# Sizing up replacements in a nanobody against RuvX

The target is the Holliday junction resolvase RuvX from Candidatus Verstraetearchaeota, or a domain of it: MRALCVSNPLKVLRNEFFDFVVIGLDPGRRTGIAILADGELIEAYTVSEDELEREIAKILEDYPTHLIVFRIGKGTVPEKAILQIKRDERAKVEFVHEARMELPTKYRIKGLPKDARSALIIALSGAVGRPS

The starting binder is a 116-residue nanobody: QVQLVESGGGLVRTGGSLRLSCAASGSISSSNRYKWYRQAPGLQREWIATISSIGFPSYASSVEGRFTGSRENEETVYLYLNNLEPEDTAVYYCEVHDRGTGNDYWGQGTQVTVSS

Folding the sequences together gives this model.
Amino acid sequence: MRALCVSNPLKVLRNEFFDFVVIGLDPGRRTGIAILADGELIEAYTVSEDELEREIAKILEDYPTHLIVFRIGKGTVPEKAILQIKRDERAKVEFVHEARMELPTKYRIKGLPKDARSALIIALSGAVGRPS
Amino acid sequence: QVQLVESGGGLVRTGGSLRLSCAASGSISSSNRYKWYRQAPGLQREWIATISSIGFPSYASSVEGRFTGSRENEETVYLYLNNLEPEDTAVYYCEVHDRGTGNDYWGQGTQVTVSS
Repeated sequence: MRALCVSNPLKVLRNEFFDFVVIGLDPGRRTGIAILADGELIEAYTVSEDELEREIAKILEDYPTHLIVFRIGKGTVPEKAILQIKRDERAKVEFVHEARMELPTKYRIKGLPKDARSALIIALSGAVGRPS
Repeated sequence: QVQLVESGGGLVRTGGSLRLSCAASGSISSSNRYKWYRQAPGLQREWIATISSIGFPSYASSVEGRFTGSRENEETVYLYLNNLEPEDTAVYYCEVHDRGTGNDYWGQGTQVTVSS
């Protein structure tokens, strides 16, 4: 039962399902991750390369949606992580170029790690509502 | 090594309020995530709130609207318990996932008792 209230970290919205979840990944020795659910920034952080697969598994469990899009910037992501994402029937992988943009004010977070900020820009770098 | 300590529990009347704190000591990554759980006698531990690395809170439906989570910094989060009812009586635990190391840490718990 994936919609368990006690295990799902949903917040101000009482919706148990999101229409879209977008994950930005900024590959590197430390991978930046940004999570947007229905356009709202939920998370922005970094993980070490050794923890990336485990973190992807947690993301796939924690965000109930019919469509989750992983936007991956320039750099190397381990093939095992890509295959892990592709095994999930809800998931799509898009490789994107990081847009040259200033973050909109609503997405500016004090103290955000550089790689996490890049992941957020990557998440925002694709067309909203792209065909699956 | 990280150690978590919850505090702020106590005895309160129905309708009352408490503020719980969870403080981490030691080295912890800014890329962390805190969760609050509670466990009443004879019941399974229940997730009640999550506070993301950027301070975004989420709640179980049983406490939404009455409880508020907030983040002060990497080492300290709070859980504000409002409009408490006897059913909220439990030991409250915090857990942090340190994404820098992949480690999880748990506090020892703090007792909240709500009297009629």

The target site includes a strand spanning Glu40 to Val47, a helix bearing Arg54, Glu55, Lys58 and Asp62, and a loop from Val12 to Phe18. Numbering is sequential along each chain, without an antibody scheme. All structures and outcomes are computed, and none has been checked by experiment.

## Round 1: S53L

Is the S53L variant predicted to retain less affinity than the starting design? Yes, far less, so the start remains the working design.

Binder Ser53, in CDR2, hydrogen-bonds to target Glu43 through both backbone and side chain, and also to the backbone of target Ala44. With leucine, the binder cannot be placed reliably. Losing the hydroxyl and adding bulk probably spoils a close, polar fit against the strand.

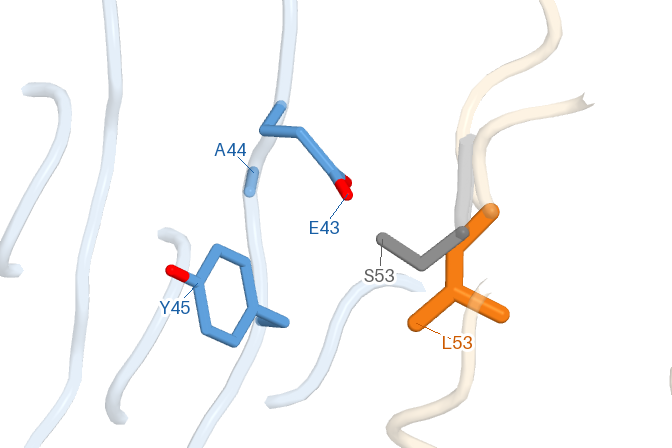
S53L is laid onto the earlier pose, with the old side chain gray, the new one orange, and target Glu43, Ala44 and Tyr45 blue. These views use one predicted model apiece and draw its polar contacts as dashes; some don't hold up in repeat predictions, and the text doesn't count them.

## Round 2: S30L, F56Y and Y59I

Is it true that S30L, F56Y and Y59I together give poorer predicted binding than the working design? Yes, and they are dropped.

Binder positions 30 and 59 make no lasting contact before or after. In CDR2, Phe56 rests against target Glu40 and Ile42, whereas Tyr56 keeps only Ile42. The pose shifts, and binder Arg33 gains salt bridges to target Glu43 and Glu55 while binder Ser31 loses a hydrogen bond. No single replacement can be blamed.

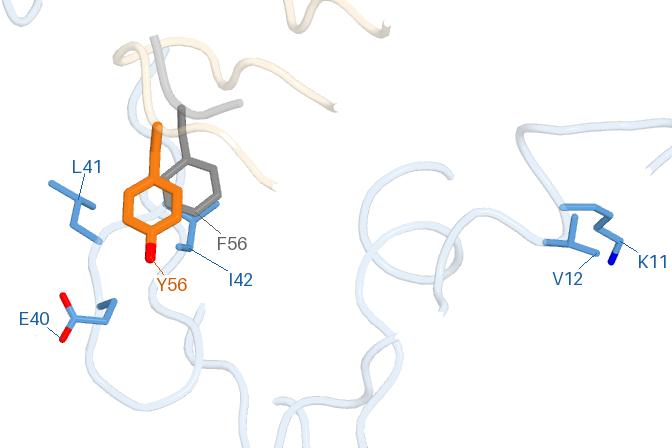
F56Y is shown with target Glu40, Leu41 and Ile42.

## Round 3: S53D, S58I and R99W

With S53D, S58I and R99W, is the binder expected to hold onto the target as well as before? No, it holds far less well, and the set is discarded.

Binder Arg99, in CDR3, forms salt bridges with target Glu43 and Glu55, while binder Ser58 has no steady partner. The variant has no dependable pose. Tryptophan removes a positive charge and aspartate brings a negative one close to target Glu43, so either could contribute.

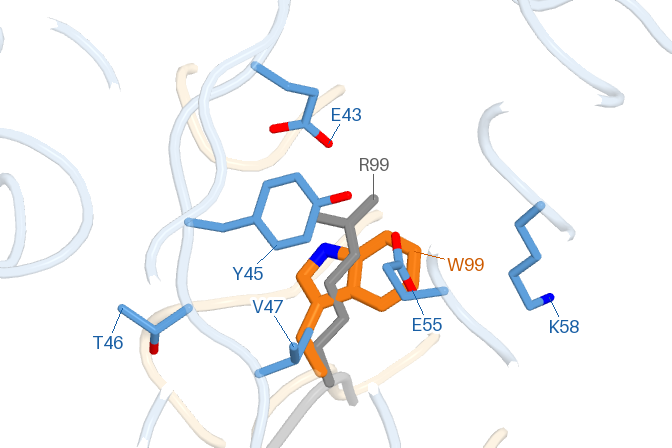
R99W is laid onto the earlier pose near target Glu43, Tyr45, Val47 and Glu55.

## Round 4: R99I

Does R99I improve the modelled fit at the interface? No, predicted binding worsens, and arginine stays.

Besides forming salt bridges, binder Arg99 lies against target Tyr45, Val47 and Glu55. The isoleucine variant cannot be positioned with confidence. Its short, beta-branched side chain may give up the charge pairing without fitting well enough to compensate.

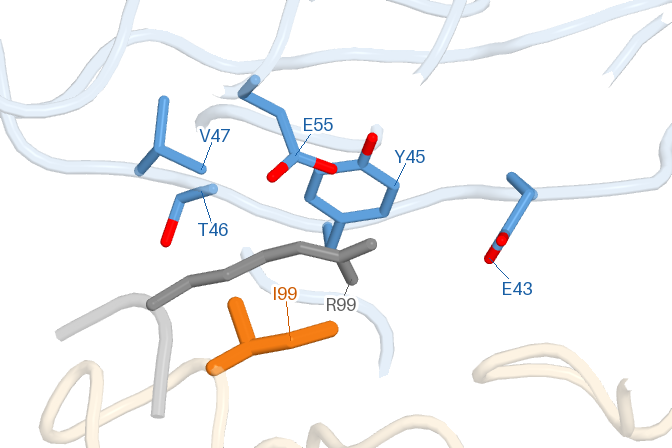
R99I appears beside target Glu43, Tyr45, Val47 and Glu55.

## Round 5: H97Y and T101S

Following H97Y and T101S, how does the binder compare with the working design? It is predicted to bind better, and both CDR3 replacements are carried forward.

Binder His97 contacts only target Lys58. Tyr97 keeps that contact and also reaches target Glu55, resting against it and forming a hydrogen bond. Binder residue 101 goes from grazing target Glu51 to grazing Arg54. As the pose shifts, the backbone of binder Arg99 bonds to target Arg54, while binder Ser31 and Ser53 lose their bonds to the target's backbone. Tyrosine's reach is a plausible explanation, but the pair is not separated.

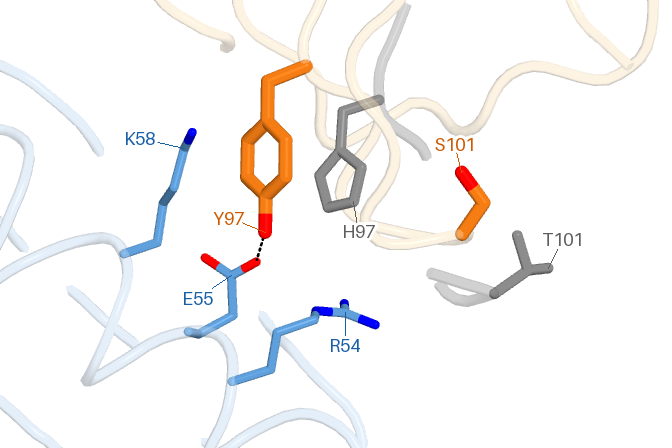
H97Y and T101S are shown with target Arg54, Glu55 and Lys58.

## Round 6: P57E

Is the P57E variant predicted to retain less affinity than the working design? No, it has more, and the replacement is kept.

Neither proline nor glutamate at this CDR2 position makes steady contact with the target. The pose shifts, however: binder Lys35 gains a salt bridge to target Asp62, binder Ser52 settles against target Ile42, and binder Arg99 against target Glu43. The benefit seems indirect, perhaps because removing proline lets the loop adjust.

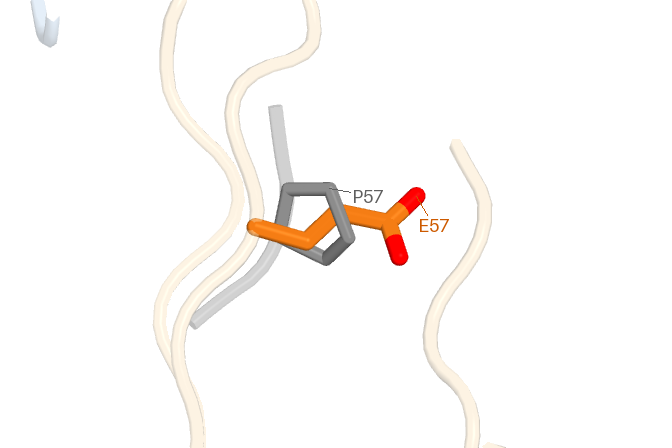
P57E is shown with the old binder laid onto the new pose and no target residue near enough to draw.

## Round 7: Y97N

Is it true that Y97N gives poorer predicted binding than the working design? Yes, far poorer, so tyrosine stays.

Binder Tyr97 lies across target Glu55 and Lys58 and hydrogen-bonds to the glutamate. Asn97 has no lasting contact, and the binder adopts a different pose. Although asparagine can form hydrogen bonds, it probably lacks the length and broad surface needed to meet this helix.

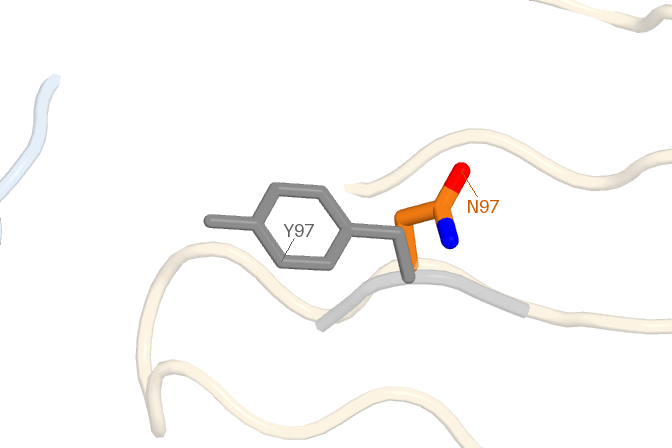
Y97N is shown with the old binder laid onto the new pose and no target residue within drawing distance.

## Round 8: R33N

Is the R33N variant expected to hold onto the target as well as before? No, it holds less well and is set aside.

In the working design, Arg33 of CDR1 forms a salt bridge with target Asp62, though it also sits near the like charge of target Lys58. Asn33 only brushes target Glu43, and the shifted pose loses some packing by binder Ser52 and Arg99. The salt bridge appears to be worth more than the nearby repulsion costs.

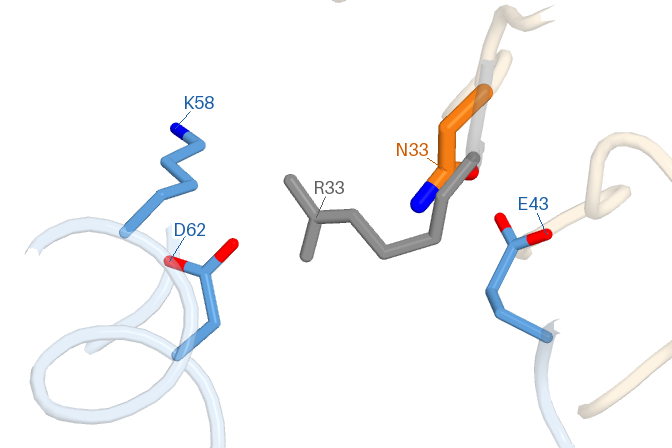
R33N appears with target Glu43, Lys58 and Asp62.

## Round 9: R99L

Does R99L improve the modelled fit at the interface? No, predicted binding is about the same, and the working design is unchanged.

Binder Leu99 keeps contact with target Tyr45 but gives up arginine's hydrogen bonds and its salt bridges to target Glu43 and Glu55. Binder Lys35 also loses its salt bridge. The small effect suggests that nonpolar contact with Tyr45 can suffice. Isoleucine fares worse in round 4, but both side-chain shape and the surrounding design differ there.

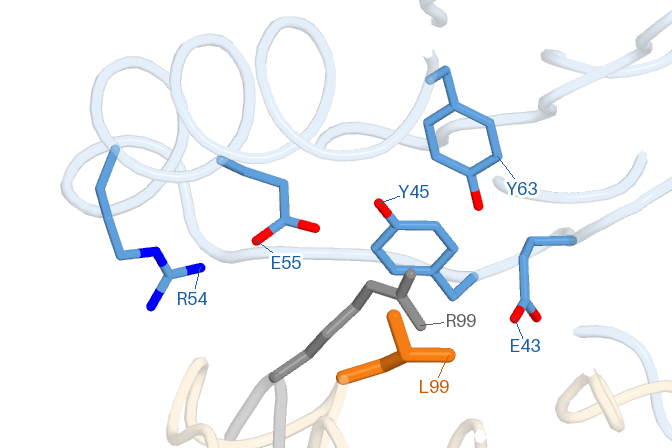
R99L is shown with target Glu43, Tyr45, Arg54 and Glu55.

## Round 10: F56Y

Following F56Y alone, how does the binder compare with the working design? It is predicted to bind better, and tyrosine is adopted.

Both rings lie against target Glu40 and Ile42, so local contacts do not explain the gain. Elsewhere, binder Arg45 gains a backbone-to-backbone hydrogen bond with target Leu13. The same replacement belongs to the losing set in round 2, where its companions or the earlier background may account for the difference.

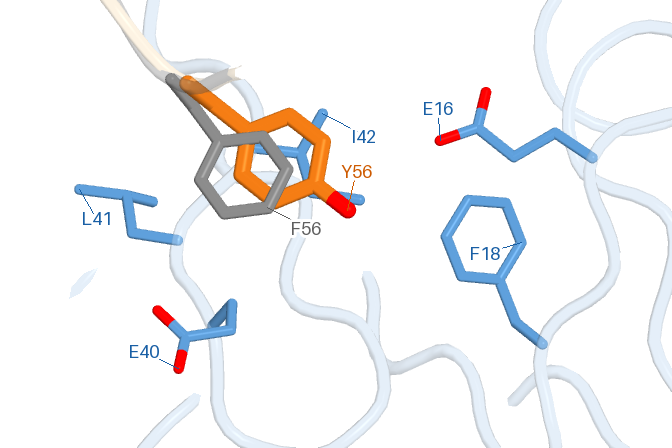
F56Y appears among target Glu16, Phe18, Glu40 and Ile42.

## Round 11: S52L and Y97Q

Is the variant with S52L and Y97Q predicted to retain less affinity than the working design? Yes, far less, and neither is kept.

Binder Ser52, in CDR2, hydrogen-bonds to the backbone of target Ile42 and nestles against Ile42 and Glu43, while binder Tyr97 engages the helix. No trustworthy pose emerges for the variant. Leucine may crowd the strand and glutamine may miss the ring's contacts, but their effects cannot be told apart.

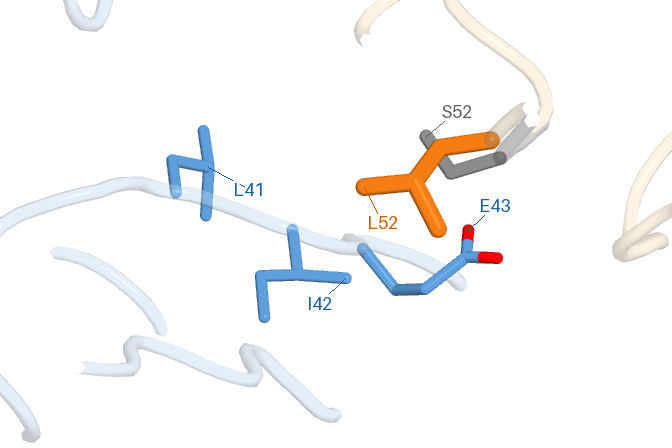
S52L is laid onto the earlier pose beside target Leu41, Ile42 and Glu43.

## Round 12: S52G, D98L and R99M

Is it true that S52G, D98L and R99M together give poorer predicted binding? No, it is stronger, and all three enter the working design.

Binder Gly52 gives up serine's hydrogen bond and only skims target Glu43, while binder position 98 has no steady contact either way. Binder Met99 lacks arginine's salt bridges but still lies against target Glu43 and Tyr45. In the shifted pose, binder Ile54 gains contact with target Ala44, and the backbone of binder Gly100 hydrogen-bonds to target Arg54 and Glu55. Binder Lys35 and Arg45 lose the links gained earlier. Closer seating of the loops may outweigh the losses, though the credit belongs to the set.

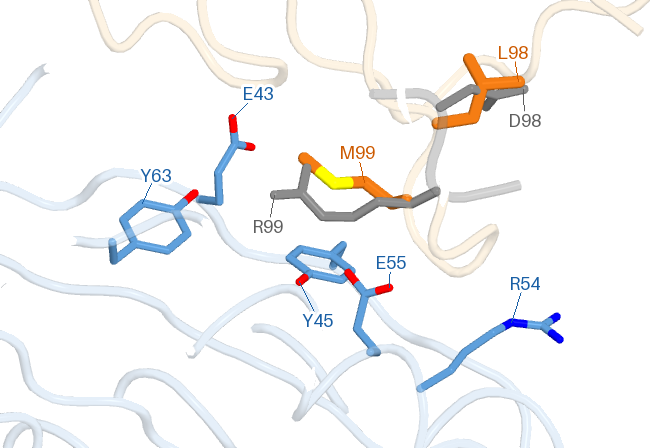
R99M and D98L are shown with target Glu43, Tyr45, Arg54 and Glu55.

## Round 13: D104E

Is the D104E variant expected to hold onto the target as well as before? Yes, about as well, and the working design keeps aspartate.

Either acid at this CDR3 position forms a salt bridge with target Lys58. Glutamate avoids aspartate's closeness to the like charge of target Asp62, but that brings no evident benefit.

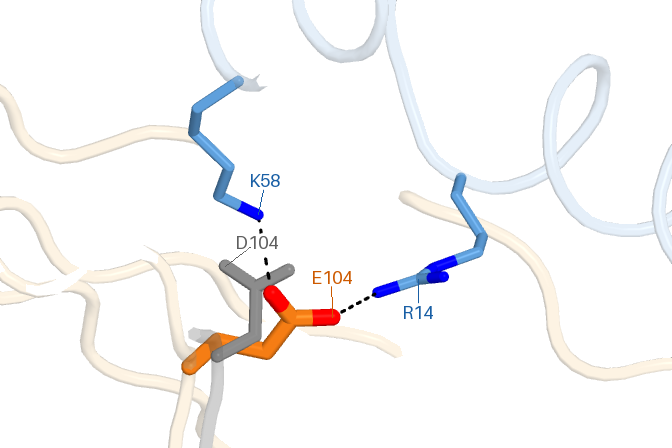
D104E appears with target Arg14 and Lys58.

## Round 14: G52K

Does G52K improve the modelled fit at the interface? No, predicted binding worsens greatly, and glycine stays.

Binder Gly52 scarcely meets target Glu43. Lys52 presses against target Ile42 without forming a salt bridge to the nearby acids, and the pose shifts. A long side chain probably keeps CDR2 from seating closely, which would also fit the result with leucine in round 11.

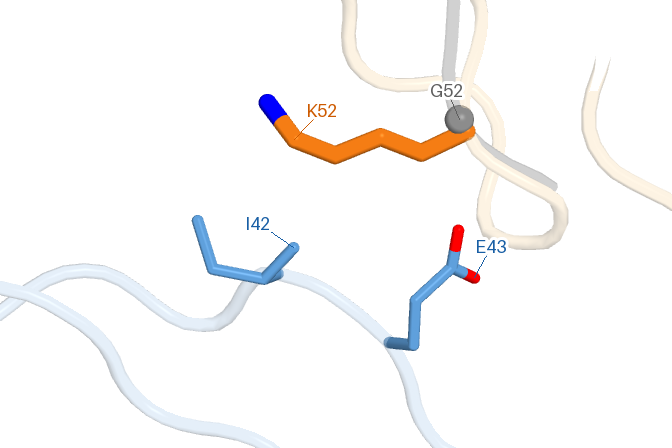
G52K is shown beside target Ile42 and Glu43.

## Round 15: T50Q and I54F

Following T50Q and I54F, how does the binder compare with the working design? It is predicted to bind far worse, and both CDR2 replacements are dropped.

Binder Thr50 hydrogen-bonds to target Glu16, whereas Gln50 merely grazes target Ile42 and Glu43. Binder Ile54 fits against target Leu41 through Ala44 and Ile109, and Phe54 loses Ala44 as the pose shifts. The missing bond, the bulkier ring or both may be responsible.

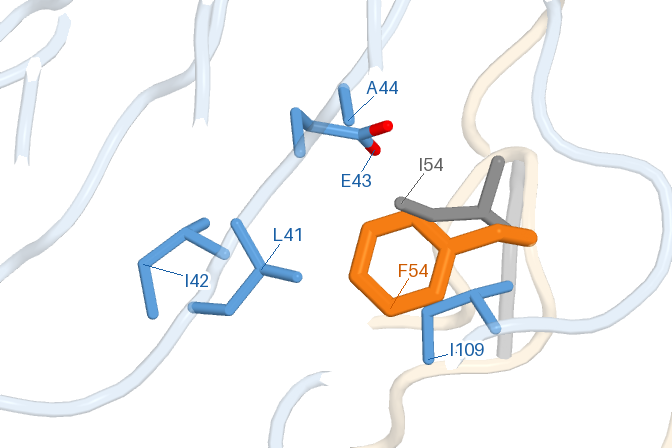
I54F is shown near target Leu41, Ala44 and Ile109, with the old binder laid onto the new pose.

## Round 16: S31M, S53T and Y56N

Is the variant with S31M, S53T and Y56N predicted to retain less affinity? Yes, it retains less, and the working design stands.

In CDR1, Met31 rests on target Tyr45 and Thr46, where serine only brushes Tyr45. Binder Thr53 keeps the backbone hydrogen bond to target Glu43 but loses the side-chain one. Binder Asn56 bonds to the backbone of target Leu41, giving up tyrosine's packing and the hydrogen bond it now makes to target Glu16. Binder Ser58 loses its bond to Glu16 too. Together, these losses probably outweigh the new contacts.

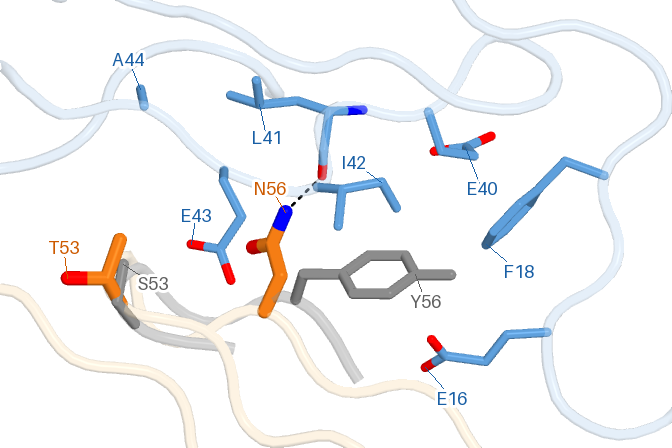
Y56N and S53T appear with target Glu16, Glu40, Leu41, Ile42 and Glu43.

## What the target wants

The best design comes from round 12 and carries S52G, F56Y, P57E, H97Y, D98L, R99M and T101S. It is predicted to bind far better than the start, with a confidently modelled interface.

Its sequence is: QVQLVESGGGLVRTGGSLRLSCAASGSISSSNRYKWYRQAPGLQREWIATIGSIGYESYASSVEGRFTGSRENEETVYLYLNNLEPEDTAVYYCEVYLMGSGNDYWGQGTQVTVSS

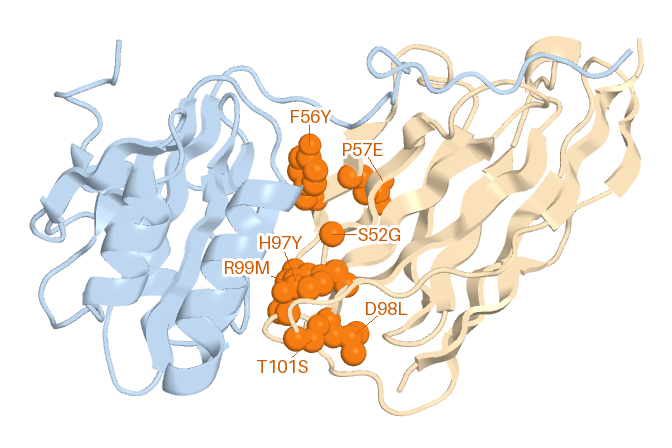
The final complex shows the target in pale blue and the binder in pale orange, with side chains that differ from the start as orange spheres.

Along the target's strand, the predictions favor a compact CDR2, with a very small residue at 52, serine at 53 bonding to target Glu43, and isoleucine at 54 reaching target Ile109. Binder Tyr56 covers target Glu40 and Ile42 and joins binder Thr50 and Ser58 in bonding to target Glu16, while framework Gln44, Glu46 and Trp47 meet the same target loop. Glutamate is preferred to proline at binder position 57, apparently indirectly.

Against the helix, they favor binder Tyr97 across target Glu55 and Lys58, backbone bonds from binder Gly100, and binder Arg33 paired with target Asp62. Either acid serves at binder position 104. Position 99 need not be charged, since methionine or leucine can lie against target Tyr45.

The predictions disfavor bulk at binder positions 52 and 53, asparagine at 33 or 97, and isoleucine at 99, at least in the starting background. Larger residues at 50 and 54, and loss of the ring at 56, also warrant caution, though they are tested only alongside other replacements.